# A nanobody against a DNA-binding helix-turn-helix protein

Target, a DNA-binding helix-turn-helix protein: MKEKNYAKLRGRTIEKGMSQKDVAKQIGMSETTYSLKLNGRYPFKQSEMQKIINLLSIPVDEIGSYFFTQKV

Starting nanobody, numbered sequentially along the chain: QVQLQESGGGLVQPGGSLRLSCAASGSISSIFGMGWYRQAPGKQRELVAAIYLGVLPGYADSVKGRFTISRDNAKNTVYLQMNSLKPEDTAVYYCTAFLTSSAEQYWGQGTQVTVSS

A model of the two together, with the target as the first chain:
Amino acid sequence: MKEKNYAKLRGRTIEKGMSQKDVAKQIGMSETTYSLKLNGRYPFKQSEMQKIINLLSIPVDEIGSYFFTQKV
Amino acid sequence: QVQLQESGGGLVQPGGSLRLSCAASGSISSIFGMGWYRQAPGKQRELVAAIYLGVLPGYADSVKGRFTISRDNAKNTVYLQMNSLKPEDTAVYYCTAFLTSSAEQYWGQGTQVTVSS
């Protein structure tokens, strides 16, 4: 089971004045499915990451820290 | 695993141009994004440019209008066209790739760019 909970995404959502329900609706996903992905149960697809990046105006230089683990 | 091979670095006079290339190889199934970071002596590694699927390319303010990033998805290769080079562009330039399936970011070994008279 994956332990990733996407703390930066959760924080950015609040900063933008949105709920998890709001984000799920805007990207065309059920709130239940979005919650499962935020809890690390399922991976985000490329199209889902693209939609979230655009919706939350995530700066290009921060995309890696929102979604990816750095390999050393 | 994934390996990134940079090329195209070198020594160039101020005002000159270089084109960096970086090819990804190995166990790659899908790459969400690729990009370039640089690190000058005594400084922290900083973003130069990045390109993600379905997202407009992003650039550091210091290189906007001078550098252009592009990507050949069929070759898993990213390019950085660097024009109007300045001494402050002197750094080791690192290629990076963001793999979707593993949610992992990989780095290349770096290529030196030196802008000097």

All structures and binding effects here are model predictions, and experiments might show otherwise.

## Round 1

For this binder, F32L/L53F is predicted to hinder binding. In CDR1, Phe32 originally rests against the target's Gln46, Met49, Ile53 and Phe68, while CDR2's Leu53 only grazes the target. The variant has no reliable pose, so the cause is uncertain. The starting design remains the incumbent.

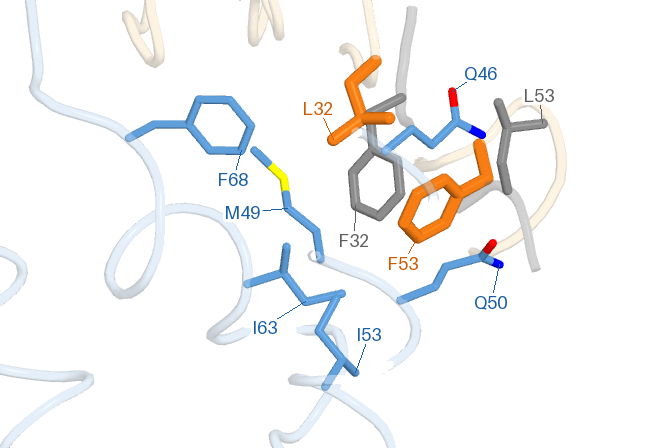
F32L/L53F near the target's Gln46, Met49, Ile53 and Phe68, with old side chains gray, new ones orange and target residues blue. These views use one predicted model apiece and draw its polar contacts as dashes; only those that persist from model to model count as bonds in the text.

## Round 2

The V55F/L99V variant may well bind far more tightly than the incumbent, according to the model, and replaces it. In CDR2, Val55 hardly reaches the target's Gln50 and Ile53, whereas Phe55 packs against both and against Asn54. CDR3 position 99 stays marginal, so the ring's reach along this helix is the likelier explanation. The binder's Ile31 and Tyr52 also gain hydrogen bonds.

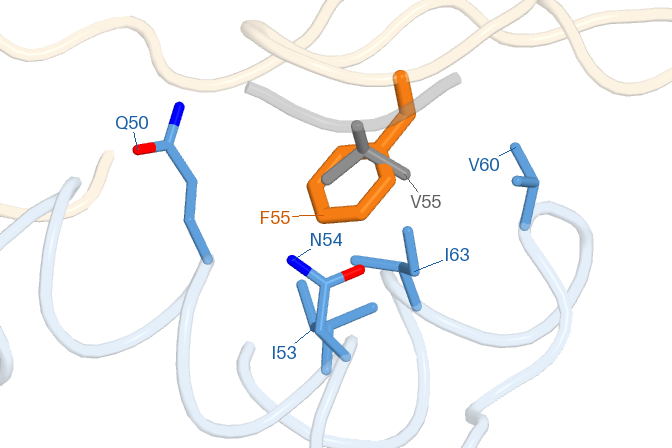
V55F beside the target's Gln50, Ile53 and Asn54.

## Round 3

In the model, F55V/F98Y/E104L engages the target much less strongly than the incumbent. Returning to valine gives up the binder's new helix packing. In CDR3, Tyr98 keeps phenylalanine's contacts with the target's Gly64 and Phe68, and Leu104 still lies against its Lys71. The lost ring is a plausible cause, though the hydroxyl or the removed charge could contribute.

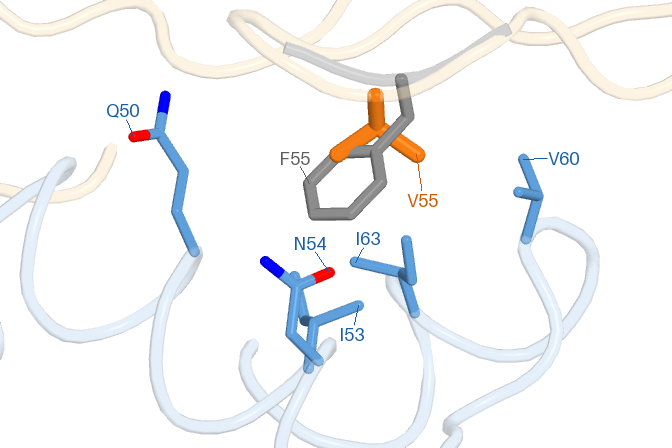
F55V beside the target's Gln50, Ile53, Val60 and Ile63.

## Round 4

S29Y/Y52S/V99I is predicted to hinder binding severely. The binder's Tyr52 covers the target's Val60 and Ile63 and hydrogen-bonds to the Gly64 backbone, but serine makes no lasting contact. Binder positions 29 and 99 contribute little before or after, which suggests that uncovering this hydrophobic patch is the main cost.

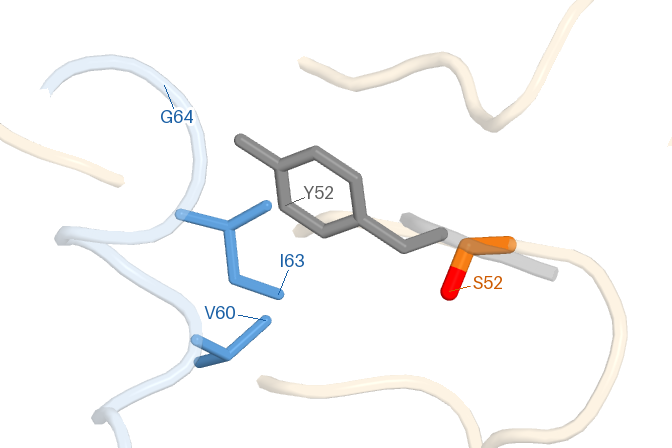
Y52S near the target's Val60, Ile63 and Gly64.

## Round 5

The G58A/Q105A variant is expected to bind more tightly and becomes the incumbent. In CDR2, Ala58 packs against the target's Val60 and Asp61, where glycine only brushed Val60, and the binder's Phe55 now also reaches Val60 and Ile63. In CDR3, Ala105 keeps a backbone hydrogen bond to the target's Thr69 but loses the one to Lys71. Closer nonpolar packing may outweigh that loss.

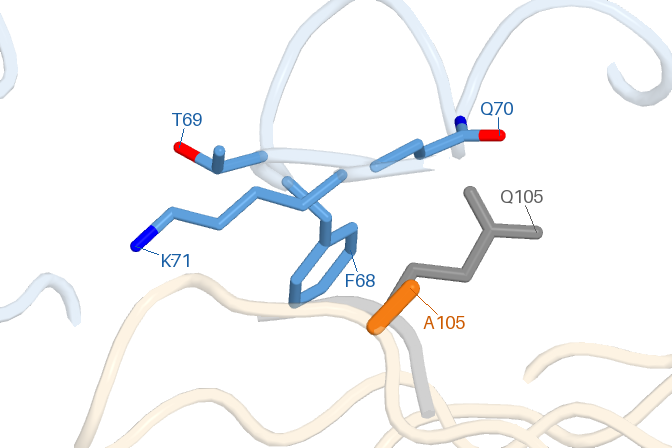
Q105A beside the target's Thr69, Gln70 and Lys71.

## Round 6

S29D/F98L engages the target far less strongly in the model. The binder's Asp29 finds no steady partner, and Leu98 touches the same target residues as Phe98, namely Gly64 and Phe68. Hydrogen bonds from the binder's Tyr37, Tyr52 and Trp107 disappear. A flat ring may seat better than a branched chain over glycine's exposed backbone, although the added charge could also matter.

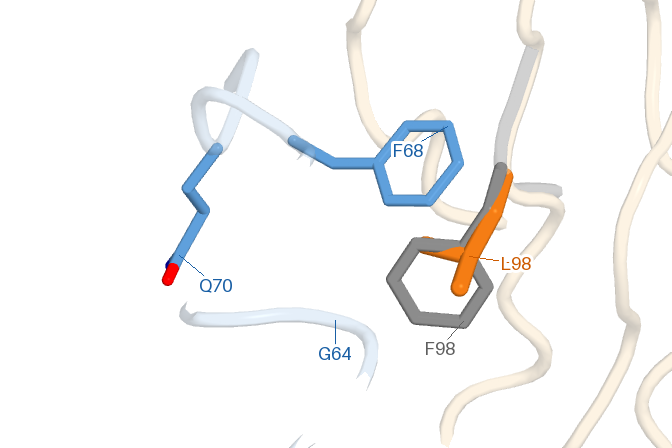
F98L near the target's Gly64 and Phe68.

## Round 7

For this binder, Y52F/L53T/A103G is predicted to help binding, and all three swaps enter the incumbent. Phe52 stays on the target's Ile63 while giving up Val60 and the hydrogen bond to Gly64, so the tyrosine hydroxyl appears dispensable. The binder's Thr53 retains a backbone bond to the target's Gln50 and adds packing on Gln46. In CDR3, Gly103 keeps its bond to the target's Thr69 and trades packing on Lys4 for a backbone hydrogen bond. The individual contributions cannot be separated.

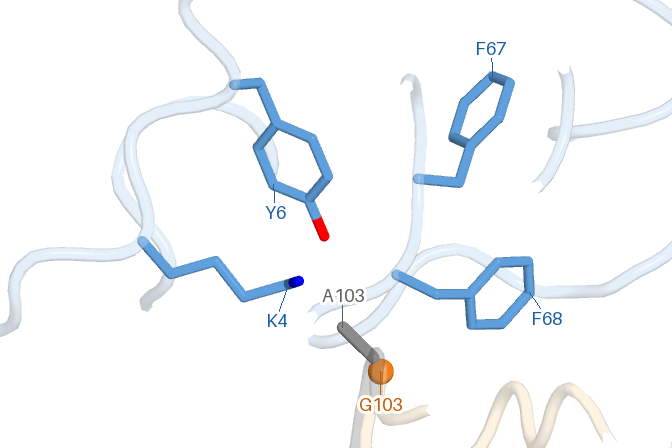
A103G near the target's Lys4, Phe67 and Phe68.

## Round 8

The F98T/S101N variant is expected to bind far less tightly than the incumbent. It takes away the binder's ring on the target's Gly64 and Phe68, and alters a serine that scarcely meets the target's Pro43. Threonine may be too short and polar to replace the ring, but no dependable pose emerges to confirm this.

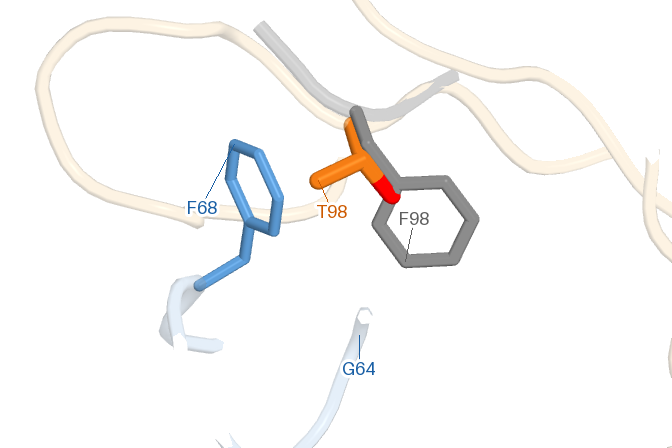
F98T near the target's Gly64 and Phe68, with the variant laid onto the incumbent's pose.

## Round 9

Modelled engagement is much weaker with F55T/F98R. Of the binder's broad contact at position 55, threonine keeps only the target's Ile63. Arg98 hydrogen-bonds to the backbone of the target's Phe44 and Phe67 and still touches Phe68, but the binder sits differently. These polar bonds apparently cannot repay the loss of two rings.

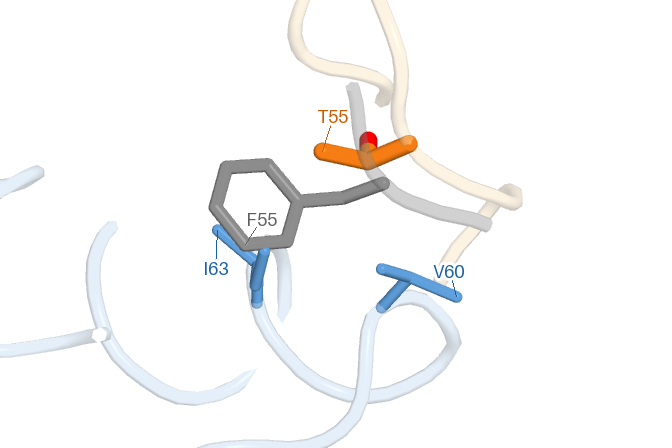
F55T near the target's Val60 and Ile63, with the incumbent laid onto the new pose.

## Round 10

F52I/V99T/G103A is predicted to hinder binding greatly. The binder loses its ring on the target's Ile63, gains a hydroxyl at marginal position 99 and regains a methyl near the target's Lys4. With no trustworthy pose, contacts cannot explain the result. Ala103 served in earlier incumbents, so it seems an unlikely sole cause.

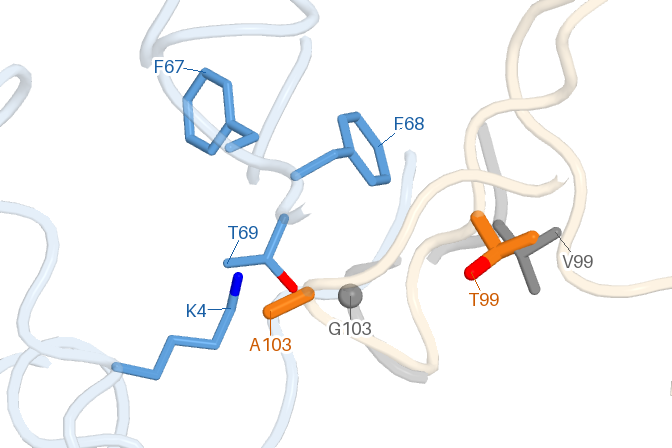
G103A/V99T near the target's Lys4, Phe68 and Thr69, with the variant laid onto the incumbent's pose.

## Round 11

The F32T/E104Q variant may well bind much less tightly, the model suggests. The binder's Thr32 hydrogen-bonds to the target's Gln46 and still meets Phe68, but abandons Met49, Gln50 and Ile53. Neutral Gln104 forfeits the binder's salt bridge to the target's Lys71. Both the lost nonpolar cover and the lost charge pair could count.

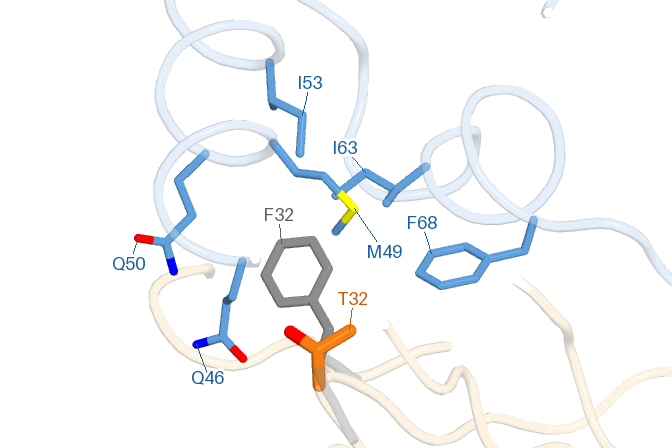
F32T beside the target's Gln46, Met49, Ile53 and Phe68.

## Round 12

Computed engagement falls sharply with F32T/T100D, and the pose is unresolved. In the incumbent, the binder's Phe32 and Thr100 both pack against the target's Gln46, Met49 and Phe68. Removing the ring while placing a carboxylate by this largely nonpolar surface would plausibly be costly, since burying a charge means stripping away its water.

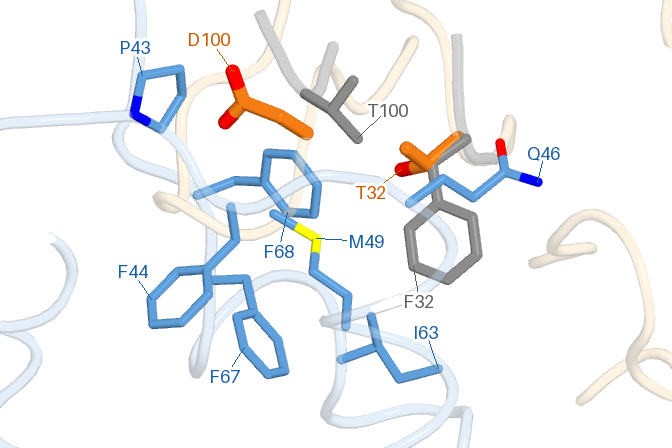
F32T/T100D near the target's Gln46, Met49 and Phe68, with the variant laid onto the incumbent's pose.

## Round 13

For this binder, F52L/G103A/A105Q is predicted to hinder binding. Leu52 reaches the target's Val60 as well as Ile63, and Gln105 bonds to its Gln70 and Lys71. However, Ala103 loses the hydrogen bond to the target's Lys4, and the binder's Phe32 leaves the target's Phe68. The added contacts may come at the expense of the central fit, though the balance is unclear.

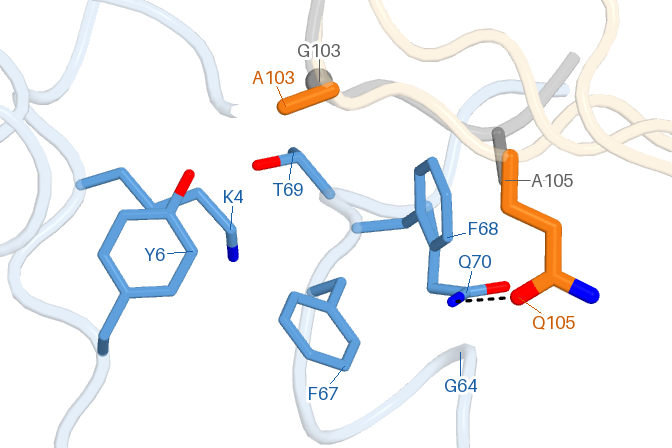
A105Q/G103A near the target's Lys4, Phe68, Thr69 and Gln70.

## Round 14

The F32G/Y106N variant is expected to bind far less tightly. With no side chain, the binder's Gly32 merely skims the target's Gln46, vacating the surface from Met49 and Ile53 across to Phe68. Binder position 106 has no stable target contact in either form, which points to the missing Phe32 ring as the probable cause.

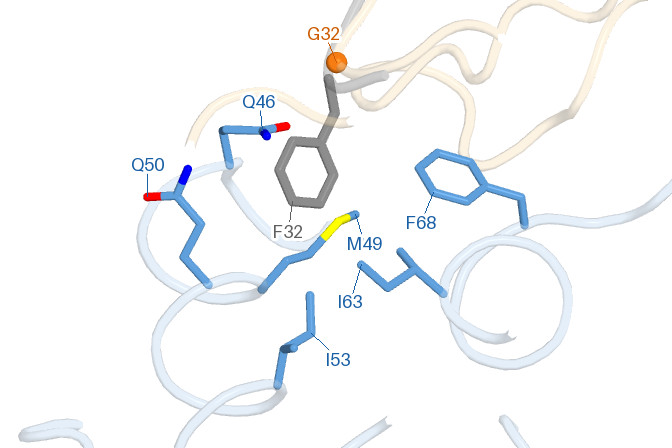
F32G near the target's Gln46, Met49, Ile53 and Phe68.

## Round 15

In the model, F98Y/S101T/A105E engages the target much less strongly. The swaps add a hydroxyl to the binder's ring on the target's Gly64 and Phe68, a methyl near its Pro43 and a charge near its Thr69. No convincing pose is available to explain the drop, although Tyr98 also accompanies the loss in round 3.

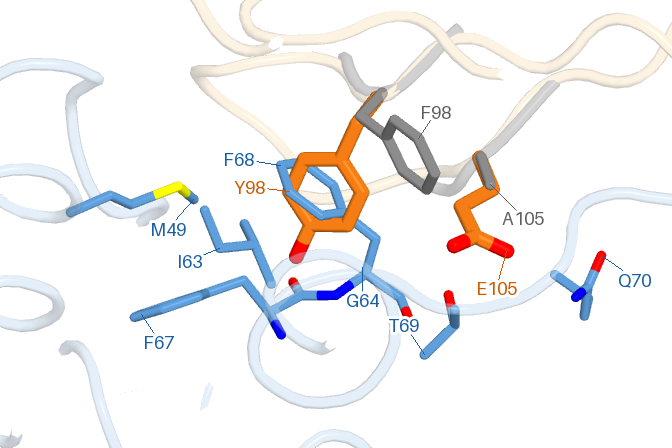
A105E/F98Y near the target's Gly64, Phe68 and Thr69, with the variant laid onto the incumbent's pose.

## Round 16

F32L/F55Y is predicted to hinder binding substantially. The binder's Tyr55 preserves most of its ring packing and adds hydrogen bonds to the target's Asn54 and Gln50 backbone. Leu32 holds the target's Gln46 and Phe68 but loses Met49, Gln50 and Ile53. Hydrophobicity alone seems insufficient at position 32, while tyrosine's own effect remains unknown.

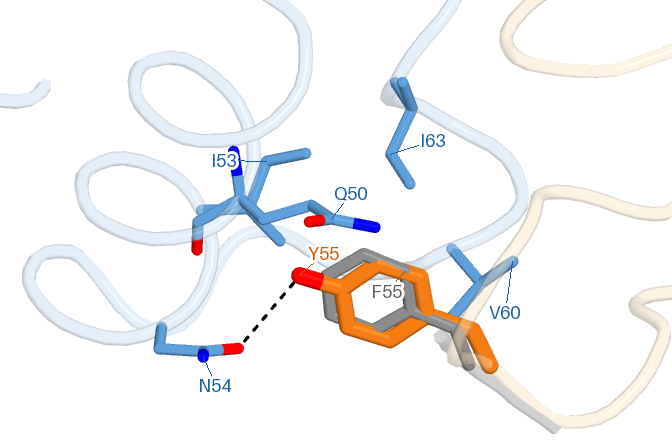
F55Y beside the target's Gln50, Ile53 and Asn54.

## Round 17

The F55S/Y106F variant is expected to bind far less tightly than the incumbent. The binder's Ser55 only skirts the target's Val60, leaving the surface that phenylalanine spanned from Gln50 to Ile63. New packing of the binder's Phe106 and Trp107 on the target's Lys71 apparently does not compensate.

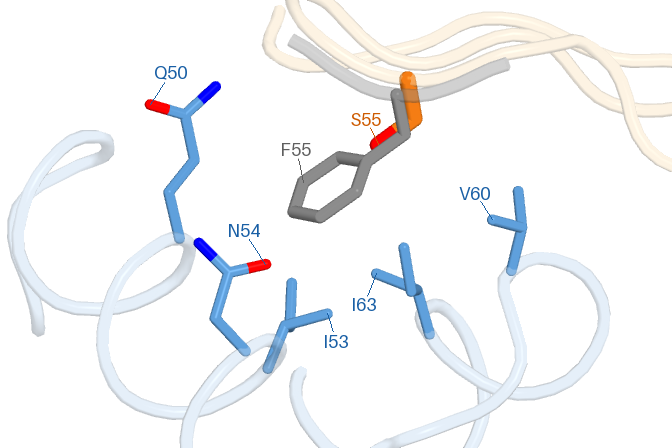
F55S near the target's Gln50, Ile53, Val60 and Ile63.

## What the target wants from a binder

The best design is the incumbent from round 7, carrying Y52F/L53T/V55F/G58A/L99V/A103G/Q105A. It has a confidently modelled interface and is predicted to bind far better than the start.

Its sequence: QVQLQESGGGLVQPGGSLRLSCAASGSISSIFGMGWYRQAPGKQRELVAAIFTGFLPAYADSVKGRFTISRDNAKNTVYLQMNSLKPEDTAVYYCTAFVTSSGEAYWGQGTQVTVSS

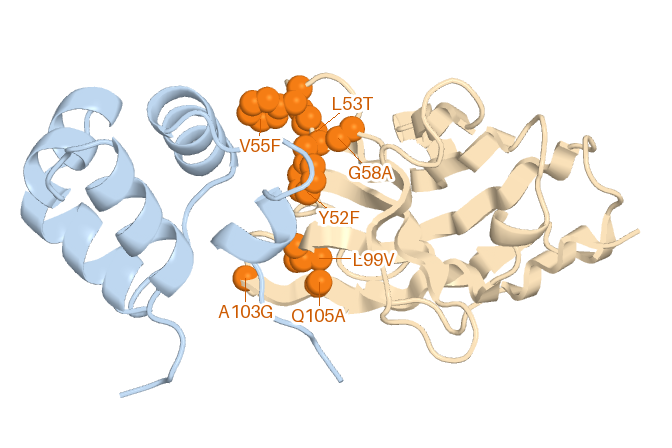
The final complex, with the target pale blue, the binder pale orange and side chains that differ from the start as orange spheres.

The predictions favor aromatic cover for the target's hydrophobic surface. The binder's Phe32 spans the target's Met49, Ile53 and Phe68, Phe55 bridges the Gln50 to Asn54 stretch with Val60 and Ile63, and Phe98 lies on Gly64 and Phe68. At binder position 52, beside the target's Ile63, either phenylalanine or tyrosine serves.

Around these rings, the favored binder residues are compact: threonines at 53 and 100 against the target's Gln46, Ala58 against its Val60 and Asp61, and Gly103 and Ala105 bonding backbone to backbone with its Thr69. The binder's Glu104 supplies a counter-charge for the target's Lys71.

The predictions disfavor smaller, aliphatic or charged replacements for the rings, even when new hydrogen bonds form, and give no support to tyrosine at binder positions 55 or 98. Because every round combines swaps, these preferences are inferences from recurring patterns, strongest at binder positions 32, 55 and 98.